Researcher: The site on this Streptomyces peptidoglycan binding-like domain-containing protein sets greasy methionine, phenylalanine and isoleucine side chains among positively charged arginines. How does a nanobody satisfy both kinds of chemistry?

The target sequence is: MTSPASKAPEADRTADEGAETLDETPRPEPAPVLSKGMSGAEVLEMQRRLNQIGRSLKVEEDGQYNGNEVRAISRYQNMFGVEGDPQGVYGPATRSSLESRTQV

The starting nanobody is: QVQLQESGGGLVQPGGSLRLSCAASGLTFSKTVMGWFRQAPGKEREFVAMISVSGGFADYADSVKGRFTISRDNGKNTVYLQMDSLKPEDTAVYYCAADVLFPGATLGSGRIGSWGQGTQVTVSS

Folding the sequences together gives this model.
């Protein structure tokens, strides 16, 4: 009695990276601006970075941007002299500042 | 190289006051968050205070709020810690810290990799 041996079904993927060589490279997506009411993995990363600084910047690592995150981000911006983002909003300037002094 | 030199420690009675100074060189002081940490015998080094780059606001450990005041003079590259109403529990070596000593270092996480020599504060009757 022999087990039937069959090759695994083919990957019927029709899209591959080498299909076209057009010069229109997509522009990188800008990192999202995070603010009150948002949630998800980007918020969770922000929270983890704030907690590396700690103290009055500590927040729950729950992936939810609520009043606690607004307060913590505003405090961060004032502590480190971040300009160019609204107070309590995790925009490009605040992200660059926080990412330069923390690790994920 | 970044150098941090603490001074102003000493022996003081409970209820007394001391003012610590930290002279900094080898960094852009006006763009650097500064702080103080302390280490009591047999304990881990703990956060005491930090001050914004402009000096406009500060953050403190709960155990020192209302008694200690951090300040800075960007013209002299110096950060200060005024310590009032001192208690025996404040006895420690006090260390100045700067936020830019290493990539990824922060004043609040214990990630600062180097410190000054520290200055001893002893509160005893």
């Amino acid at each position: 009695m022999t087990s039937p041996a069959s090759k695994a079904p083919e990957a019927d993927r029709t899209a591959d990276e080498g299909a076209e060589t057009l010069d229109e490279t997509p522009r990188p997506e800008p990192a999202p601006v995070l603010s009150k009411g948002m949630s998800g993995a980007e918020v969770l990363e922000m929270q983890r970075r704030l907690n590396q600084i700690g103290r009055s910047l500590k927040v729950e690592e729950d992936g939810q941007y609520n009043g606690n995150e607004v307060r913590a981000i505003s405090r961060y911006q004032n502590m480190f002299g971040v300009e160019g983002d609204p107070q309590g909003v995790y925009g490009p300037a605040t992200r660059s500042s926080l990412e330069s002094r923390t690790q994920v | 190289q970044v150098q941090l030199q603490e001074s102003g420690g000493g022996l003081v009675q409970p209820g007394g006051s001391l003012r610590l100074s930290c002279a900094a060189s080898g960094l852009t002081f006006s763009k650097t968050v500064m702080g103080w940490f302390r280490q009591a015998p047999g304990k881990e080094r703990e956060f005491v205070a930090m001050i914004s780059v402009s000096g406009g606001f500060a953050d403190y450990a709960d155990s020192v709020k209302g008694r200690f005041t951090i300040s800075r003079d960007n013209g002299k590259n110096t950060v200060y810690l005024q310590m009032d109403s001192l208690k025996p529990e404040d006895t420690a070596v006090y260390y100045c810290a700067a936020d830019v000593l290493f990539p990824g270092a922060t004043l609040g996480s214990g990630r600062i990799g180097s410190w000054g020599q520290g200055t001893q504060v002893t509160v005893s009757s």

Modeller: Every structure and binding effect discussed here is a prediction, and nothing is measured. Residues are numbered sequentially along each chain, not by an antibody scheme. Each step edits the binder and is compared with the baseline, the best design so far.

Researcher: What comes of changing phenylalanine 57 to leucine and phenylalanine 102 to lysine?

Modeller: Predicted affinity rises sharply, and both edits enter the baseline. In the CDR2 loop, Phe57 rests only against target Met79, whereas Leu57 also meets helical Arg75 and Asn78. Binder Ala58 gains a backbone hydrogen bond to Arg75, though framework Phe47 leaves target Arg55. Position 102 in CDR3 has no steady contact either way, so leucine's fit is the likelier cause.

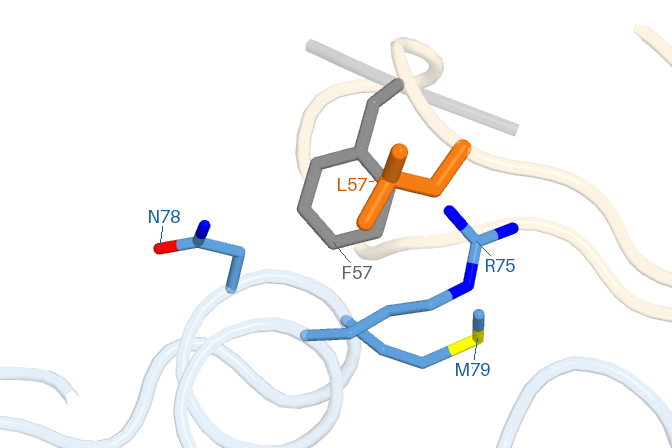
Phenylalanine 57 (gray) to leucine (orange), with target Arg75, Asn78 and Met79 in blue. The close-ups each come from a single predicted structure, whose polar contacts are dashed; a bond that most other predictions lack is treated as absent in the text.

Researcher: And aspartate 59 to threonine with glycine 108 to leucine?

Modeller: Predicted affinity falls steeply, so the baseline stays. Asp59 in CDR2 hydrogen-bonds to the backbone and side chain of target Ser56; threonine merely grazes target Arg75 and Met79. Binder Leu57 loses target Asn78, and Ala58 loses its hydrogen bond. Position 108 gives up only faint contacts, which points toward the aspartate.

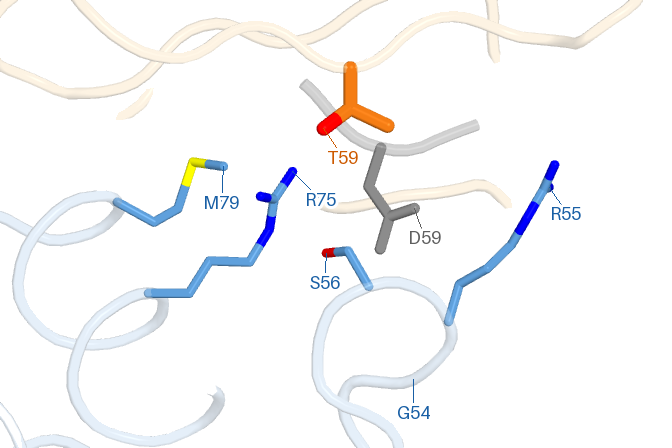
Aspartate 59 to threonine, near target Ser56, Arg75 and Met79.

Researcher: What about valine 100 to leucine and arginine 111 to isoleucine?

Modeller: Predicted affinity rises, and both are carried forward. Neither new CDR3 side chain holds the target steadily, but binder Phe47 and Met50 now lie against target Arg55. Removing a positive charge may suit this arginine-rich site, although the contacts do not establish a cause.

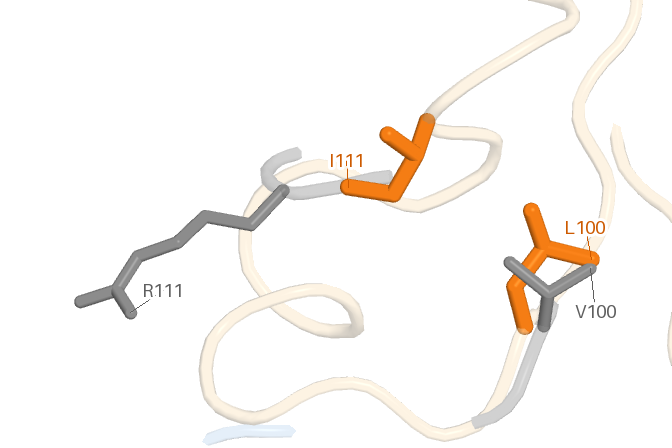
Arginine 111 to isoleucine and valine 100 to leucine, with the old binder overlaid on the new pose.

Researcher: Valine 33 to leucine, together with aspartate 59 to serine?

Modeller: There is a large fall in predicted affinity, and no reliable bound structure emerges. In the baseline, Val33 of CDR1 sits against target Met79 and Phe80, while Asp59 now pairs with target Arg75 in a salt bridge. Serine cannot supply that charge, and leucine may crowd the hydrophobic patch.

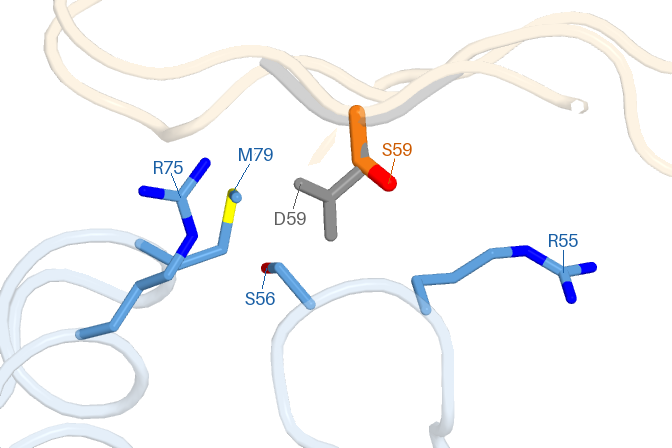
Aspartate 59 to serine, overlaid on the baseline pose near target Arg55, Ser56 and Arg75.

Researcher: How do alanine 58 to tryptophan and aspartate 99 to phenylalanine fare?

Modeller: Predicted affinity falls a long way. Trp58 keeps the backbone bond to target Arg75, but Phe99 trades CDR3's salt bridge with target Arg101 for a backbone hydrogen bond. Binder Leu57 also loses Arg75. Fresh packing by binder Ile112 against target Arg101 and Thr102 apparently cannot compensate.

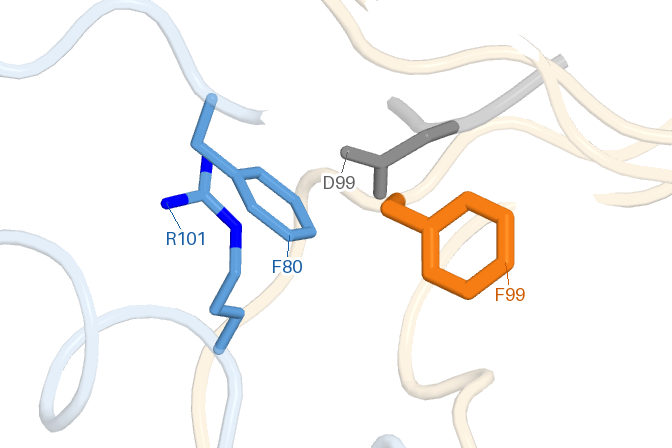
Aspartate 99 to phenylalanine, beside target Phe80 and Arg101.

Researcher: What if the edits are leucine 57 to phenylalanine and lysine 102 to phenylalanine?

Modeller: Reversing the first step makes predicted affinity fall sharply. Phe57 retains only target Met79, and Arg75 on the target loses both its hydrogen bond to binder Ala58 and its salt bridge to Asp59. The ring seems to keep neighbouring polar groups from seating properly.

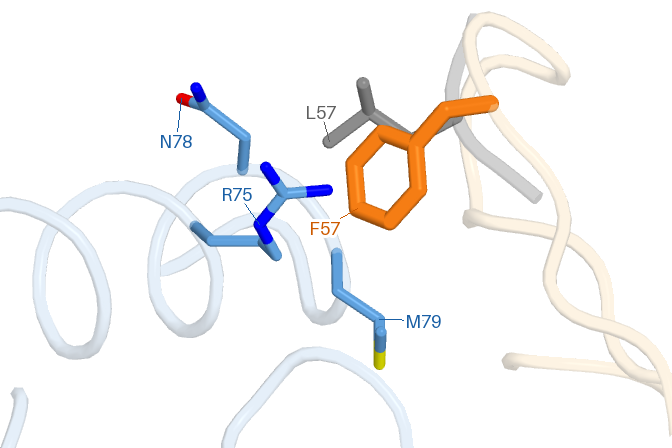
Leucine 57 to phenylalanine, with target Arg75, Asn78 and Met79.

Researcher: Valine 53 to leucine and alanine 58 to arginine?

Modeller: Predicted affinity falls heavily, and the binder's placement becomes uncertain. Baseline Val53 makes a backbone-to-backbone hydrogen bond with target Met79 and touches Phe80. A longer side chain might disturb that arrangement, while Arg58 could bring positive charge close to target Arg75.

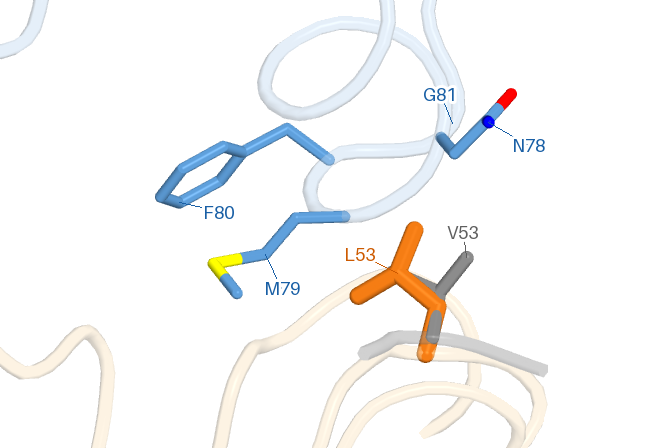
Valine 53 to leucine, near target Asn78, Met79, Phe80 and Gly81.

Researcher: What follows from serine 52 to glutamine and aspartate 59 to asparagine?

Modeller: A steep fall in predicted affinity, with no dependable complex. Small Ser52 in CDR2 lies against target Met79, where glutamine may lack room. Asparagine preserves aspartate's shape but not the charge that pairs with target Arg75. Either edit could be responsible.

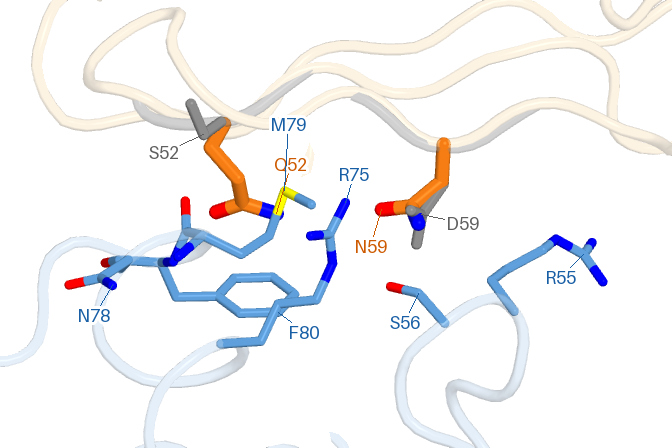
Aspartate 59 to asparagine and serine 52 to glutamine, overlaid on the baseline pose near target Ser56, Arg75 and Met79.

Researcher: And serine 52 to arginine with leucine 57 to glutamine?

Modeller: Predicted affinity again falls far, leaving the binding geometry unresolved. Both original residues touch target Met79. Its nonpolar side chain probably gains little from a long charged neighbour and an amide in place of leucine.

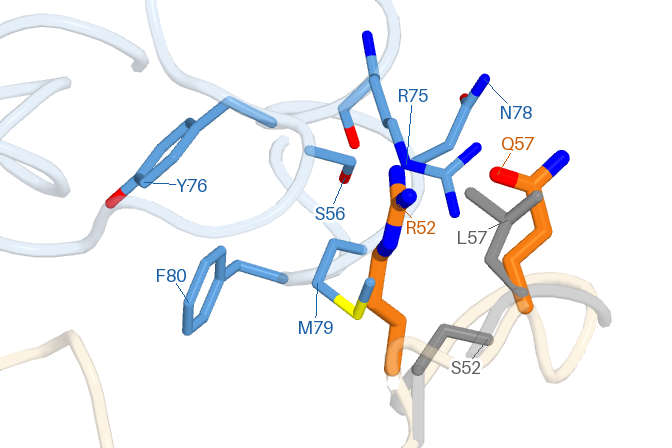
Serine 52 to arginine and leucine 57 to glutamine, overlaid on the baseline pose near target Arg75, Asn78 and Met79.

Researcher: What do leucine 57 to glycine and aspartate 99 to serine do?

Modeller: They bring a large fall in predicted affinity. Without a side chain, Gly57 loses its hold on the target helix, and binder Asp59 loses its salt bridge to target Arg75. Ser99 hydrogen-bonds to target Arg101 but is neutral, so both charge pairs are gone.

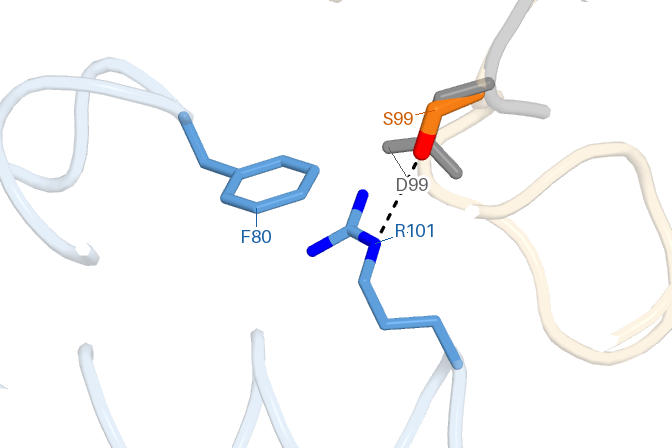
Aspartate 99 to serine, beside target Phe80 and Arg101.

Researcher: Aspartate 59 to phenylalanine, paired with aspartate 99 to serine?

Modeller: Predicted affinity falls sharply, and the binder cannot be placed with confidence. This step removes the carboxylates facing target Arg75 and Arg101, a plausible cause. Phenylalanine's ring also cannot replace the hydrogen bonds to target Ser56.

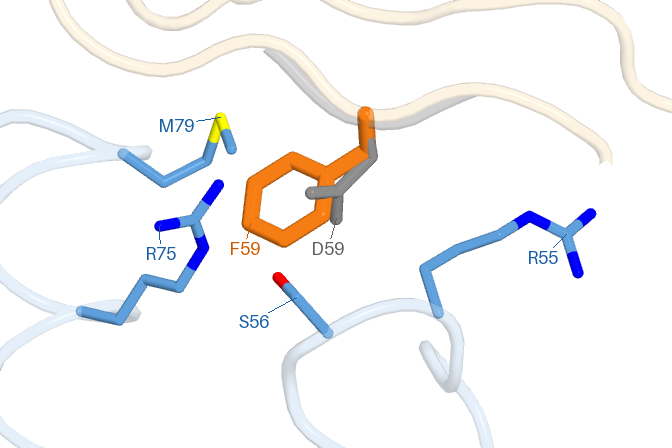
Aspartate 59 to phenylalanine, overlaid on the baseline pose near target Arg55, Ser56 and Arg75.

Researcher: How about serine 52 to tyrosine and glycine 104 to arginine?

Modeller: The fall in predicted affinity is large, with no trustworthy pose. Tyrosine may be too bulky beside target Met79. In the baseline, Gly104 of CDR3 bonds backbone to backbone with target Arg101, and an arginine there could hinder that approach through size or repulsion.

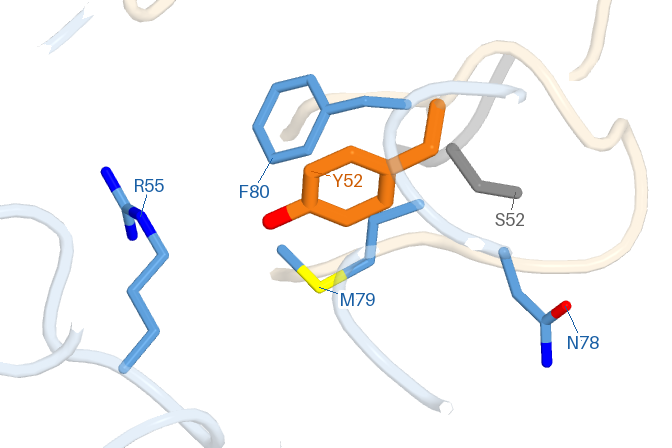
Serine 52 to tyrosine, near target Asn78, Met79 and Phe80.

Researcher: Leucine 57 to tryptophan and threonine 106 to isoleucine?

Modeller: Predicted affinity falls steeply. Ile106 adds target Gln52 to threonine's contact with Ile53, but Trp57 loses target Asn78. Although the ring still touches target Arg75 and Met79, binder Ala58 and Asp59 lose their bonds to that arginine, just as with phenylalanine.

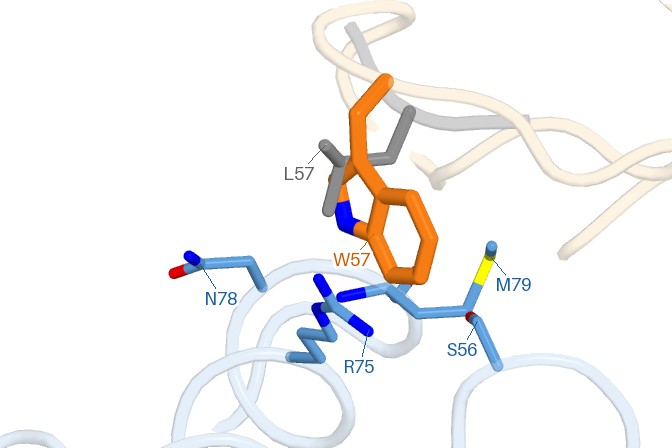
Leucine 57 to tryptophan, with target Arg75, Asn78 and Met79.

Researcher: What happens with leucine 57 to tyrosine and threonine 106 to aspartate?

Modeller: Predicted affinity falls far below the baseline, and no clear binding mode appears. Tyrosine may share the other rings' difficulty at the target helix, while aspartate puts a charge where binder Thr106 meets the target's hydrophobic Ile53.

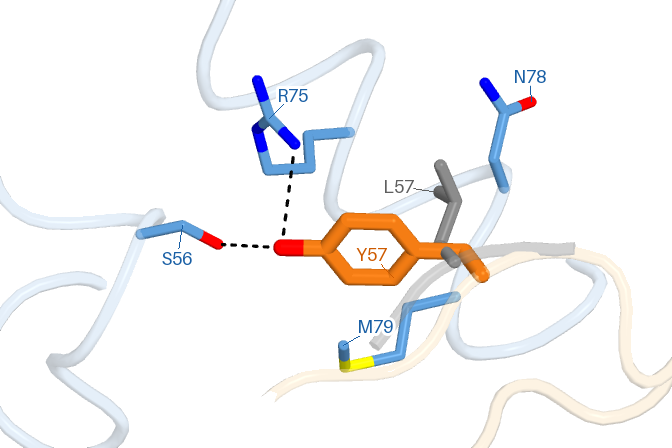
Leucine 57 to tyrosine, near target Ser56, Arg75, Asn78 and Met79.

Researcher: And leucine 57 to asparagine with proline 103 to glycine?

Modeller: This pair makes predicted affinity fall heavily. Asn57 is near leucine's size but polar, and it keeps target Arg75 while losing Asn78 and Met79. In CDR3, proline's contact with target Gln103 gives way to a glancing touch on Ser100, and glycine may loosen the loop.

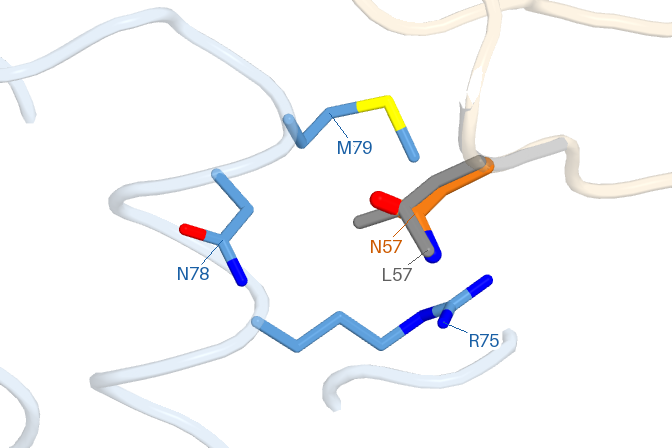
Leucine 57 to asparagine, beside target Arg75, Asn78 and Met79.

Researcher: Serine 52 to leucine and aspartate 59 to tryptophan?

Modeller: Predicted affinity falls greatly, without a settled complex to inspect. Tryptophan cannot reproduce aspartate's polar network with target Ser56 and Arg75. Leucine suits target Met79 chemically, but may not fit in serine's space.

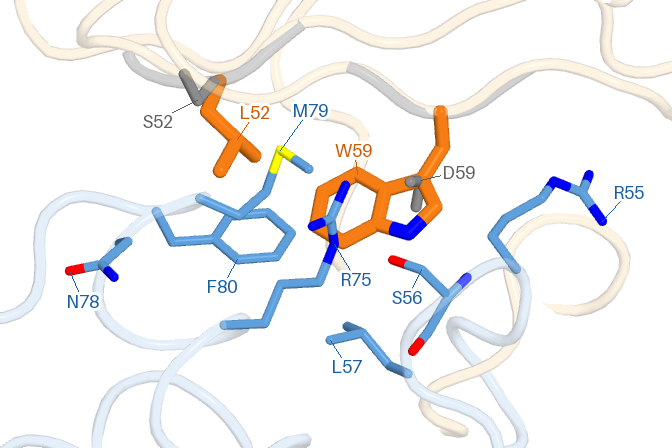
Aspartate 59 to tryptophan and serine 52 to leucine, overlaid on the baseline pose near target Ser56, Arg75 and Met79.

Researcher: What about leucine 57 to alanine and aspartate 59 to threonine?

Modeller: A sharp fall in predicted affinity results, and the pose is uncertain. Both original side chains engage target Arg75, one through packing and one through charge, so shortening the first and neutralizing the second probably undermines the same anchor.

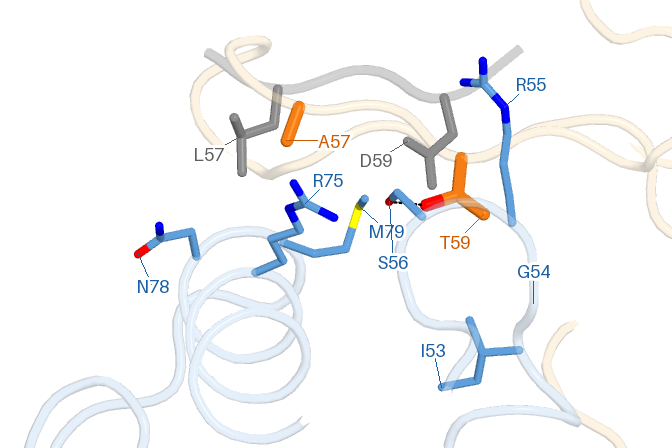
Aspartate 59 to threonine and leucine 57 to alanine, near target Ser56, Arg75, Asn78 and Met79.

Researcher: How do leucine 101 to glycine and isoleucine 112 to phenylalanine fare?

Modeller: Predicted affinity rises, and both edits join the baseline. Binder Leu101 only brushes target Ser100 and Arg101, whereas Gly101 makes a backbone hydrogen bond to Ser100. Binder Pro103 gains target Arg101 and Thr102, and binder Ile111 gains target Ile53. Glycine may let CDR3 settle closer. Position 112 has no steady contact before or after, but could help indirectly.

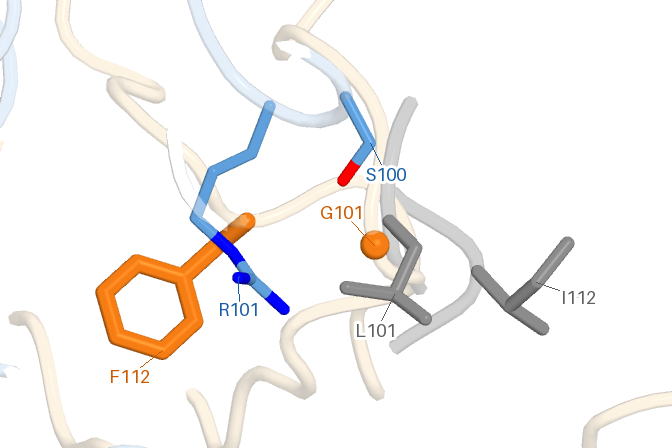
Leucine 101 to glycine and isoleucine 112 to phenylalanine, with target Ser100 and Arg101.

Researcher: And serine 52 to asparagine with proline 103 to lysine?

Modeller: Predicted affinity falls steeply. Asn52 keeps target Met79 and adds a hydrogen bond to the Asn78 backbone, while Lys103 bonds to the backbone of target Ser100. However, proline's packing against target Arg101 and Thr102 disappears, binder Val33 loses Met79, and binder Val53 loses both Met79 and Phe80. The new bonds seem a poor trade for that hold on the hydrophobic patch.

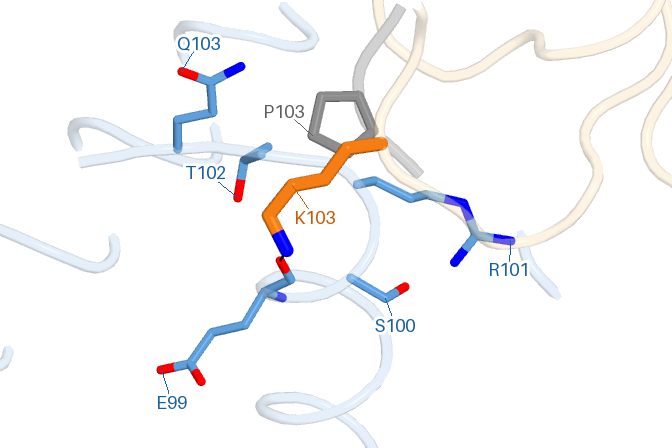
Proline 103 to lysine, near target Ser100, Arg101, Thr102 and Gln103.

Researcher: Which design comes out best overall?

Modeller: The one carrying Leu57, Leu100, Gly101, Lys102, Ile111 and Phe112. Its predicted affinity is far above that of the start, and its interface is modelled with confidence.

Its sequence is: QVQLQESGGGLVQPGGSLRLSCAASGLTFSKTVMGWFRQAPGKEREFVAMISVSGGLADYADSVKGRFTISRDNGKNTVYLQMDSLKPEDTAVYYCAADLGKPGATLGSGIFGSWGQGTQVTVSS

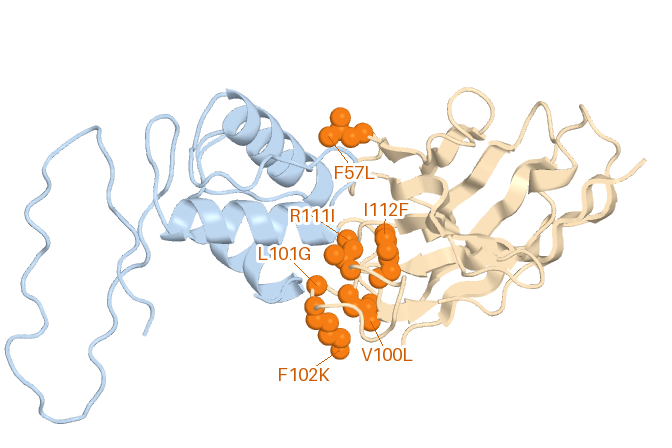
The final complex, with the target pale blue, the binder pale orange and side chains that differ from the start as orange spheres.

Researcher: What does this target want from a binder?

Modeller: The predictions favor compact packing around target Met79 and Phe80, supported by carboxylates that meet its arginines. Binder Val33, Ser52, Val53 and Leu57 cover the patch, with a small residue preferred at 52 and a medium, aliphatic one at 57. Binder Asp59 engages target Ser56 and Arg75, Asp99 pairs with target Arg101, and Phe47 and Met50 rest against target Arg55. In CDR3, the favored design has glycine at 101, proline at 103 and a hydrophobic Ile111, which ends up against target Ile53, Phe80 and Arg101.

Because the edits come in pairs, each single-position preference is an inference. Still, the predictions argue against removing either aspartate, enlarging position 52, replacing Pro103, or making position 57 aromatic, polar or tiny.